# Shaping a minibinder against the sulfur carrier protein ThiS

The binder covers a patch of the bacterial sulfur carrier protein ThiS made up of strands, their adjoining loops and a few helical residues. This surface mixes hydrophobic side chains with glycines and with polar and charged groups. The binder itself is a helical miniprotein of 83 residues.

Target sequence: MRLIVNGRHQTRPDSCSVAALVAEITDAHRGVAVAVNGSVVPRSTWAQVGLADGDAVEVLTAAQGG

Starting binder sequence: MNEEEFLDLLVEFIKKQIRKYAKIIKEKGMTEKELDEAINEVREAAKILIKENGFKPEEDREDLEAYLAIMREFLLKKIKANQ

Structure prediction before any mutation:
């Protein structure tokens, strides 16, 4: 499965949830926002939302100094 | 309401704003200045929502700013794609 994560191409195993992707990027529980193909994904649904080949995922964290 | 449920509510508010402005951009276009003004309006409305639900703006500021950053980035790409 090929994803675009924060503007960069990644190749991953066939099945991947939003929760799995975020866990690889950060351990933070606060200040993390996720969007898939321009649609913000609520934290409560991360484990239930699956990623598909060609999905564009944005994972943003609050930067110090904001 | 706990904080996780509130953050979901905040996300729904942001999603509605994204849909609203994406439609405006598609139908009429929008300048970057107008986008920045829209982001400021949404930020102020979200701060009211945070306070009305009994949460501390400082602790939720990071989450709010992350959501606003996604909104701005997405809408800016829409603006450029329409040029």
């Amino acid at each position: 499965m090929r994803l675009i994560v924060n503007g960069r191409h990644q190749t991953r195993p066939d099945s991947c949830s939003v929760a799995a992707l975020v866990a690889e990027i950060t351990d933070a529980h606060r200040g993390v926002a996720v969007a898939v193909n321009g649609s913000v994904v609520p934290r409560s649904t991360w484990a239930q939302v699956g990623l598909a080949d060609g999905d564009a995922v944005e994972v943003l964290t609050a930067a110090q100094g904001g | 309401m706990n904080e996780e449920e509130f953050l979901d509510l905040l996300v729904e508010f942001i999603k509605k704003q994204i849909r609203k402005y994406a439609k405006i951009i598609k139908e009429k276009g929008m300048t970057e200045k107008e986008l920045d003004e829209a982001i400021n309006e949404v930020r102020e409305a979200a701060k009211i929502l945070i306070k009305e639900n009994g949460f501390k703006p400082e602790e939720d500021r990071e989450d709010l700013e992350a959501y606003l950053a996604i909104m701005r980035e997405f809408l800016l790409k829409k603006i450029k794609a329409n040029q």

All structures here are computed models, so every effect on binding is a prediction and not a measurement. Each trial mutates the working design, meaning the best variant so far, and is compared with it. Mutations are carried forward only when the variant ranks better.

## Helix 3 and its neighboring helices

Q: Trial 1 makes E62D in binder helix 3. The starting design cannot be placed reliably on ThiS, so the contacts of Glu62 are unknown. What does shortening this acid do?

A: The mutation is predicted to be neutral and is not kept. Binder Asp62 rests against target Ala62 in the model, but that contact brings no advantage, perhaps because the two acids are chemically so alike.

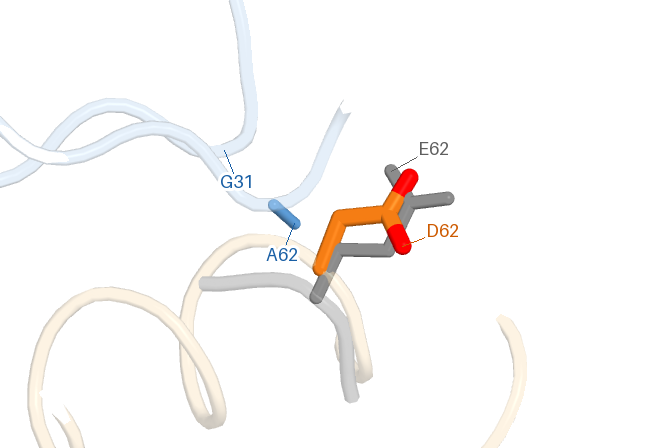
E62D beside target Gly31 and Ala62, with the old side chain in gray, the new one in orange and target residues in blue. Throughout, dashed lines are the polar contacts of just the one model drawn; the description keeps to bonds found in a majority of the models.

Q: Trial 2 makes Y67R, exchanging an aromatic ring in helix 3, with no established target partner, for a positive charge. How does it compare?

A: It ranks worse, and the start remains the working design. The variant also lacks a dependable binding position, so no contact explains the loss.

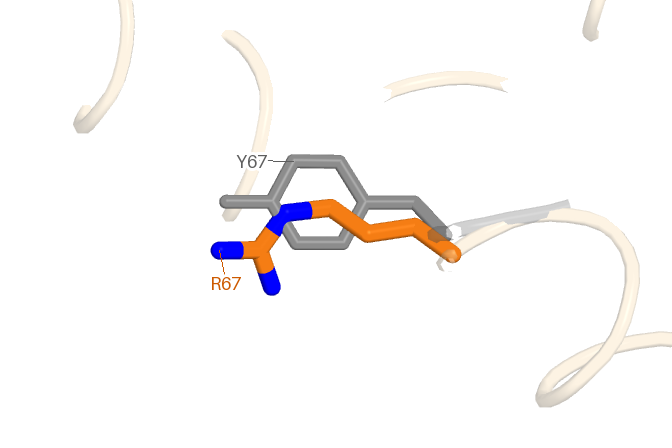
Y67R, with the old binder laid onto the new pose and no target residue near enough to draw.

Q: Trial 3 combines P57V/E62F in helix 3, where neither original residue has known contacts. What follows from replacing a proline and an acid with hydrophobic residues?

A: The calculation disfavors the pair, which is dropped. Valine lifts proline's backbone restriction and phenylalanine adds nonpolar bulk, but the docking remains uncertain and their effects cannot be separated.

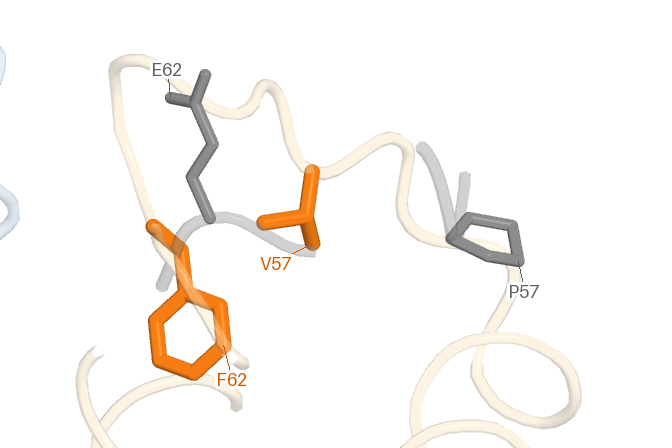
P57V/E62F, with the old binder superimposed on the new pose and no target residue within drawing range.

Q: Trial 4 makes Y67I/A69G. Binder Tyr67 and Ala69 have no assignable partners. How do two smaller residues fare?

A: Together they are predicted to weaken binding and are set aside. No trustworthy complex emerges. Glycine often destabilizes a helix, which could contribute, although this trial does not isolate it from the isoleucine.

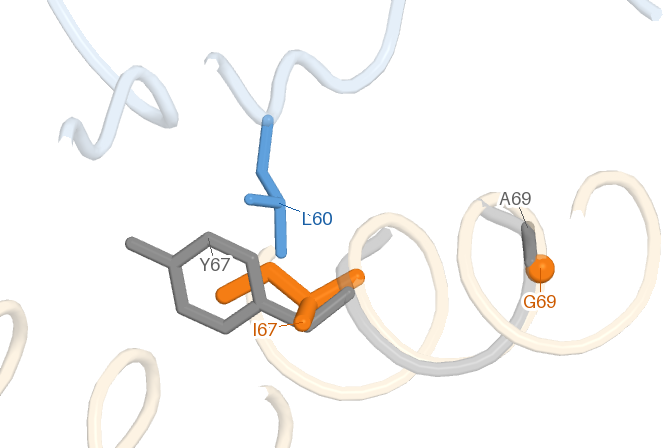
Y67I/A69G near target Leu60, with the old binder laid onto the new pose.

Q: Trial 5 makes K51R/E62D, in helices 2 and 3, again with the original contacts unknown. What is the effect of two mutations that preserve charge?

A: The variant ranks about the same, leaving the working design unchanged. Its placement is unresolved, so the Asp62 contact from trial 1 cannot be confirmed. Both substitutions may simply be too conservative to matter.

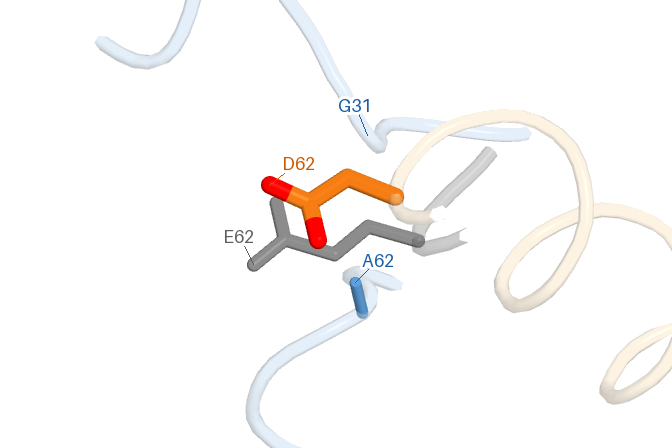
The E62D mutation of trial 5, shown with target Gly31 and Ala62.

Q: Trial 6 makes D8I in helix 1. What binder Asp8 touches in the working design is unclear. How does a branched hydrophobic residue do here?

A: D8I is predicted to be deleterious, so Asp8 stays. Isoleucine cannot make side-chain hydrogen bonds, which may be the cost, but the modeled complex is too uncertain to show it.

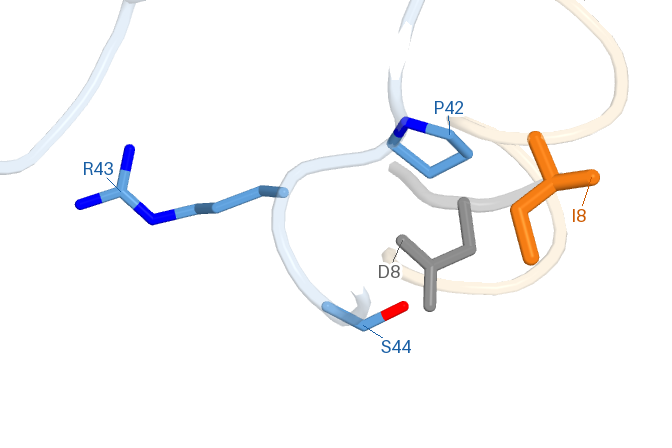
D8I alongside target Pro42, Arg43 and Ser44.

Q: Trial 7 makes D8H/A66L, enlarging one residue in helix 1 and another in helix 3, neither with defined contacts. What happens?

A: This combination ranks worse and is discarded, still without a settled position on ThiS. Both variants lacking Asp8 have lost ground, though here the larger residue at binder position 66 could equally be responsible.

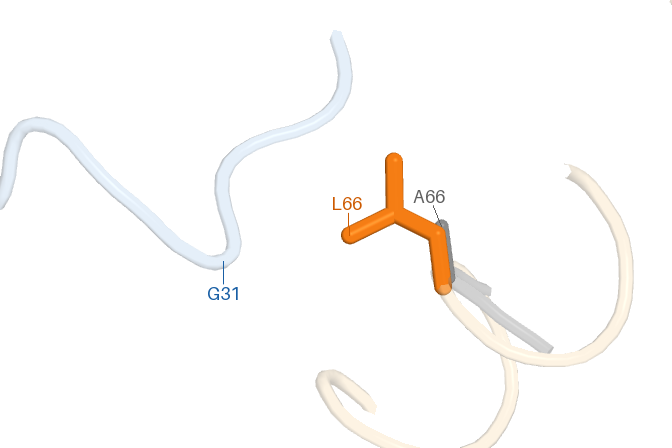
A66L near target Gly31, with the old binder superimposed on the new pose.

## The target loop around Gly38 and Val40

Q: Trial 8 makes F74V in helix 3. Binder Phe74 has no reliably modeled partner. What comes of trading its ring for a compact hydrophobic side chain?

A: F74V is predicted to strengthen binding greatly and enters the working design. The binder now takes a well-defined position, with Val74 lying against target Gly38. Because glycine has no side chain, a partner can approach its backbone closely. Valine plausibly fits a space in which phenylalanine held the two surfaces apart.

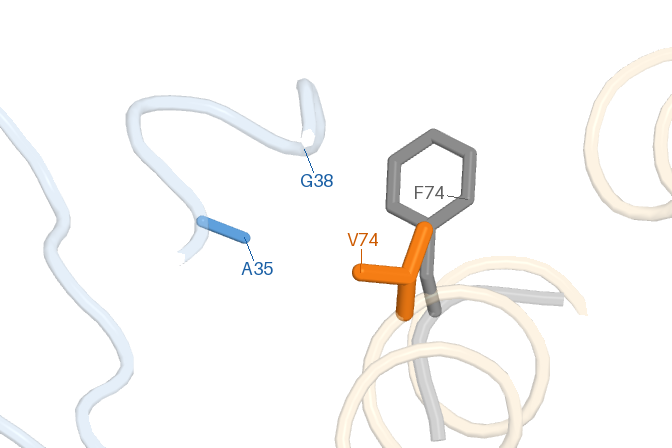
F74V with target Ala35 and Gly38.

Q: Trial 9 makes K15N/Y67L. Binder Lys15, in helix 1, sits against target Val40 and hydrogen-bonds to its backbone, while binder Tyr67 contacts target Ala33. How does the pair rank?

A: It ranks better, and both mutations join F74V in the working design. Asn15 preserves both interactions with Val40, whereas Leu67 only grazes Ala33 and Val40. Elsewhere, binder Glu65 loses contact with target Ala62, and binder Ala69 with target Leu60.

The contacts alone do not explain the gain. Asparagine may hold its hydrogen bond while giving up less flexibility than lysine, or leucine may fit more easily than tyrosine, but neither mutation is tested alone.

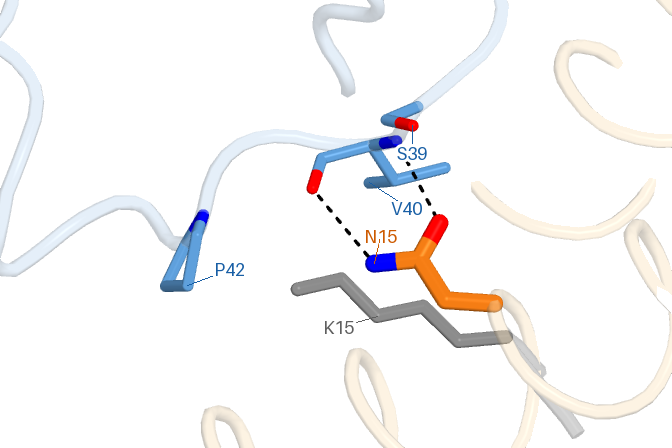
K15N beside target Ser39, Val40 and Pro42.

## The target surface around Gly31

Q: Trial 10 makes A66Y. The methyl group of binder Ala66 nestles against target Gly31 and Val32. What does an aromatic side chain do in its place?

A: The calculation strongly disfavors it, and Ala66 is retained. Tyr66 touches target Gly31, Thr61 and Ala62 and hydrogen-bonds to the Ala62 backbone, while binder Asn15 gains contact with target Ser39. However, the Val32 contact disappears, as does packing between binder Glu73 and target Glu58. The ring probably disturbs the seating of helix 3, at a cost its new contacts cannot repay.

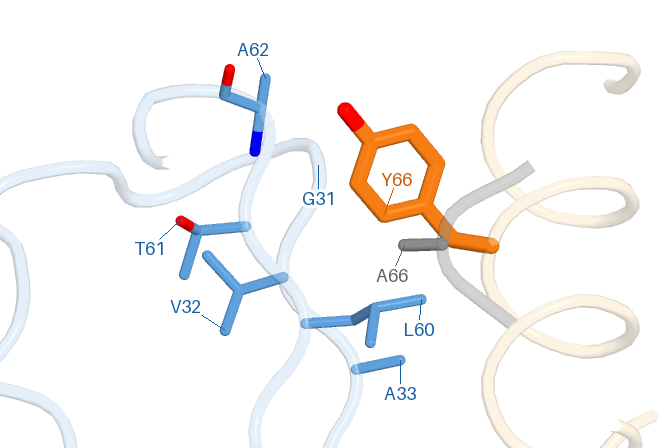
A66Y among target Gly31, Val32, Ala33, Leu60, Thr61 and Ala62.

Q: Trial 11 makes D63K in helix 3. Binder Asp63 forms a salt bridge with target Arg30 and a hydrogen bond to the backbone of target Gly31. What does reversing the charge do?

A: Binding is predicted to weaken sharply, so the mutation is rejected. Lys63 loses both interactions and merely brushes Gly31. The likely reason is that lysine cannot accept a hydrogen bond as a carboxylate does, and its positive charge is poorly suited to the nearby arginine.

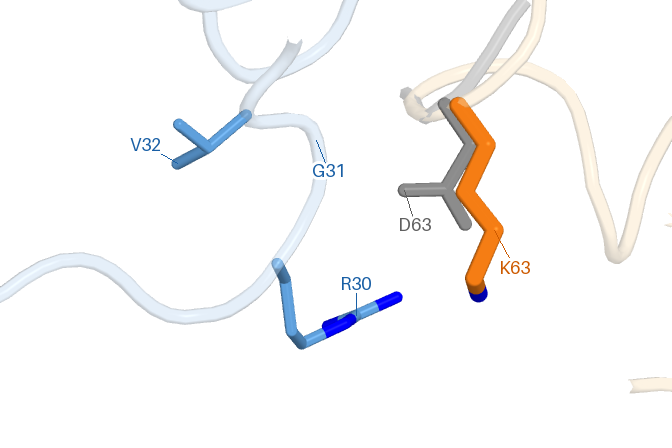
D63K with target Arg30, Gly31 and Val32.

## Charged positions in and around the interface

Q: Trial 12 makes E73A in helix 3. Binder Glu73 lies against target Glu58, bringing two negative charges together. How does alanine compare?

A: The predicted effect is neutral, and Glu73 stays. Ala73 makes only glancing contact with target Glu58 and Leu60, while binder Ala69 regains its contact with Leu60. Relief of repulsion may be offset by the loss of the longer side chain's packing.

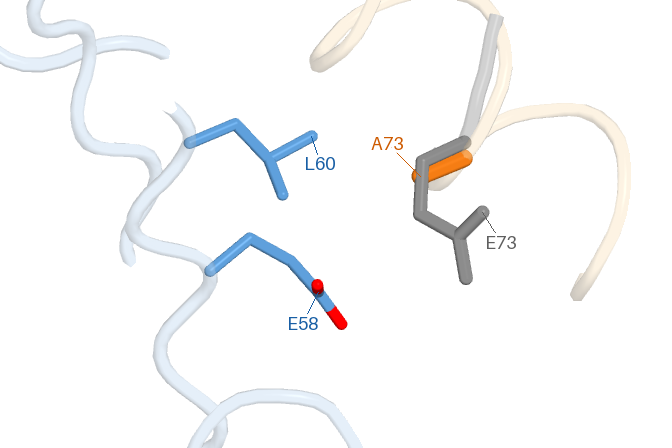
E73A next to target Glu58 and Leu60.

Q: Trial 13 makes E44D in helix 2, where binder Glu44 has no persistent contact with ThiS. Does the length of this acid matter?

A: The ranking is essentially unchanged, and the mutation is not carried forward. Asp44 likewise finds no lasting partner on the target, so a small change that preserves charge probably has little to act on.

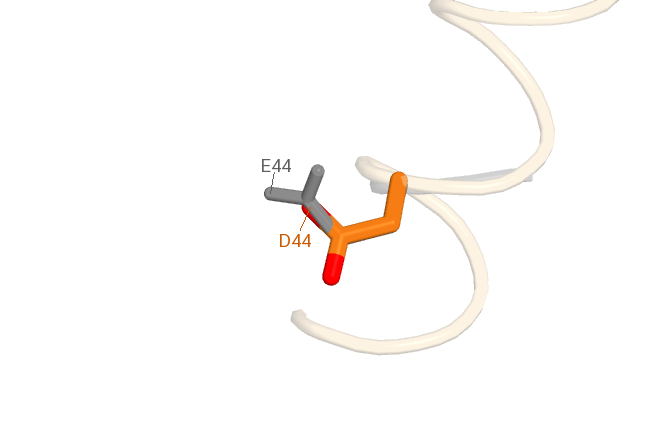
E44D, with no target residue close enough to be drawn.

Q: Trial 14 makes D63L, at the binder aspartate that engages target Arg30 and the Gly31 backbone. How does an uncharged side chain of similar shape fare?

A: It ranks far worse, and Asp63 remains. Leu63 skims target Gly31 and Val32 without either polar interaction, and binder Glu73 loses its packing against target Glu58. Since leucine and lysine are both heavily disfavored, repulsion alone cannot account for this position's sensitivity. The carboxylate's own interactions appear to matter.

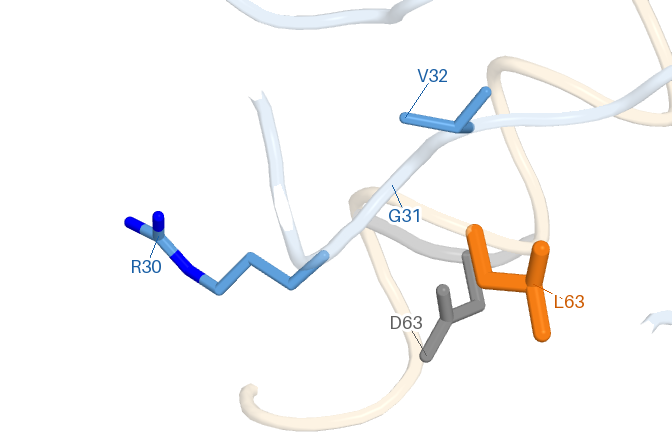
D63L beside target Arg30, Gly31 and Val32.

Q: Trial 15 makes D60V in helix 3. Binder Asp60 also forms a salt bridge with target Arg30. What happens when valine replaces it?

A: D60V is predicted to be beneficial and becomes part of the working design. Val60 hardly reaches Arg30 and the salt bridge is gone, so the contacts offer no direct explanation. Binder Glu3 and Asp63 both pair with that arginine, and another acid nearby may have added more repulsion and desolvation cost than attraction.

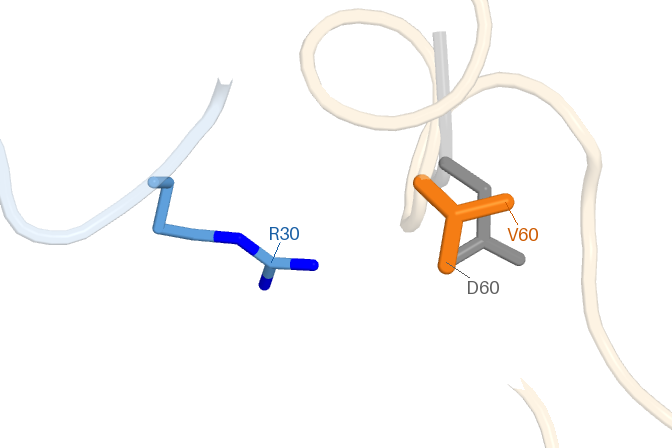
D60V with target Arg30.

Q: Trial 16 makes E3G/L67Y. In the working design, binder Glu3 in helix 1 forms a salt bridge with target Arg30, and binder Leu67 now rests against target Ala33. How does this combination compare?

A: It is predicted to be strongly deleterious, and neither mutation is kept. Gly3 has no stable target contact, while Tyr67 contacts target Ala33 and Val40. The lost salt bridge, a loosened helix or crowding by the ring could each contribute. Leucine is on the better side of the comparison both here and in trial 9, but each time a second mutation confounds the result.

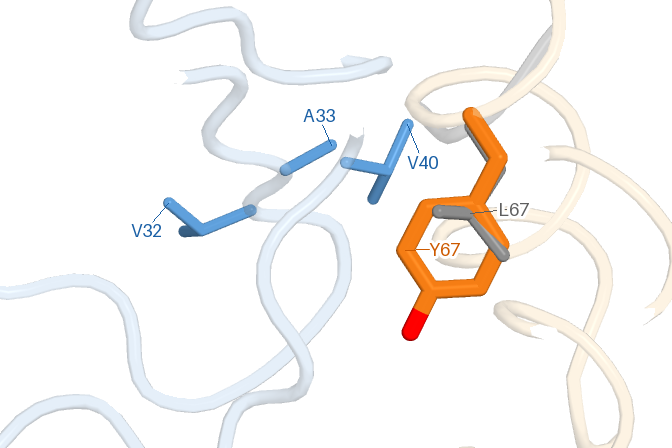
L67Y near target Val32, Ala33 and Val40.

## The interface as a whole

The best design overall comes from trial 15 and carries K15N/D60V/Y67L/F74V. It ranks far better than the start, and its interface is predicted with confidence.

Final binder sequence: MNEEEFLDLLVEFINKQIRKYAKIIKEKGMTEKELDEAINEVREAAKILIKENGFKPEEVREDLEALLAIMREVLLKKIKANQ

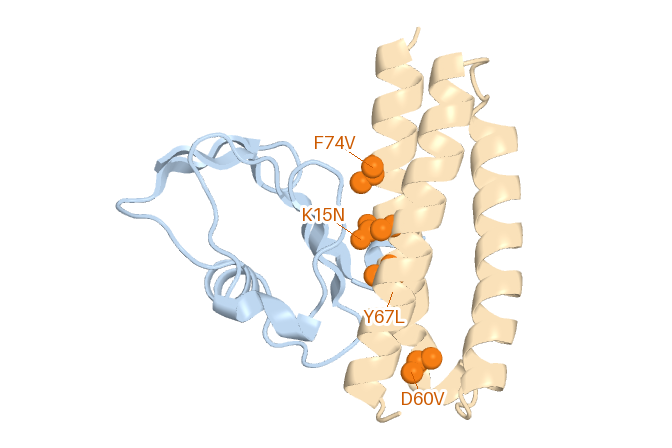
The final complex, with the target in pale blue, the binder in pale orange and side chains that differ from the start as orange spheres.

The predictions favor a binder that lays compact hydrophobic side chains from helix 3 across the ThiS strands and neighboring loops. Binder Ala66 fits against target Gly31, Val32 and Thr61, and binder Val74 against target Gly38. Single mutations at both positions strongly favor these small residues over the aromatic alternatives tested. Between them, binder Leu67 meets target Ala33, with less direct support, and binder Ile70, which is never varied, spans target Ala33, Val34, Ala35, Glu58 and Leu60.

Polar contacts surround this patch. The best supported is binder Asp63, whose carboxylate engages target Arg30 and the Gly31 backbone. The model also pairs binder Glu3 with Arg30 and binder Lys77 with target Glu58. Along helix 1, binder Asp8 and Asn15 hydrogen-bond to target Ser44 and the Val40 backbone, respectively, while binder Val11 covers target Val40 and Pro42.

The calculations argue against aromatic bulk at binder positions 66 and 74, against losing the acid at 63 and, less strongly, against replacing Asp8. They do not reward every salt bridge, since valine is favored over aspartate at 60. What they favor is a close-fitting hydrophobic face bordered by a few well-placed polar groups.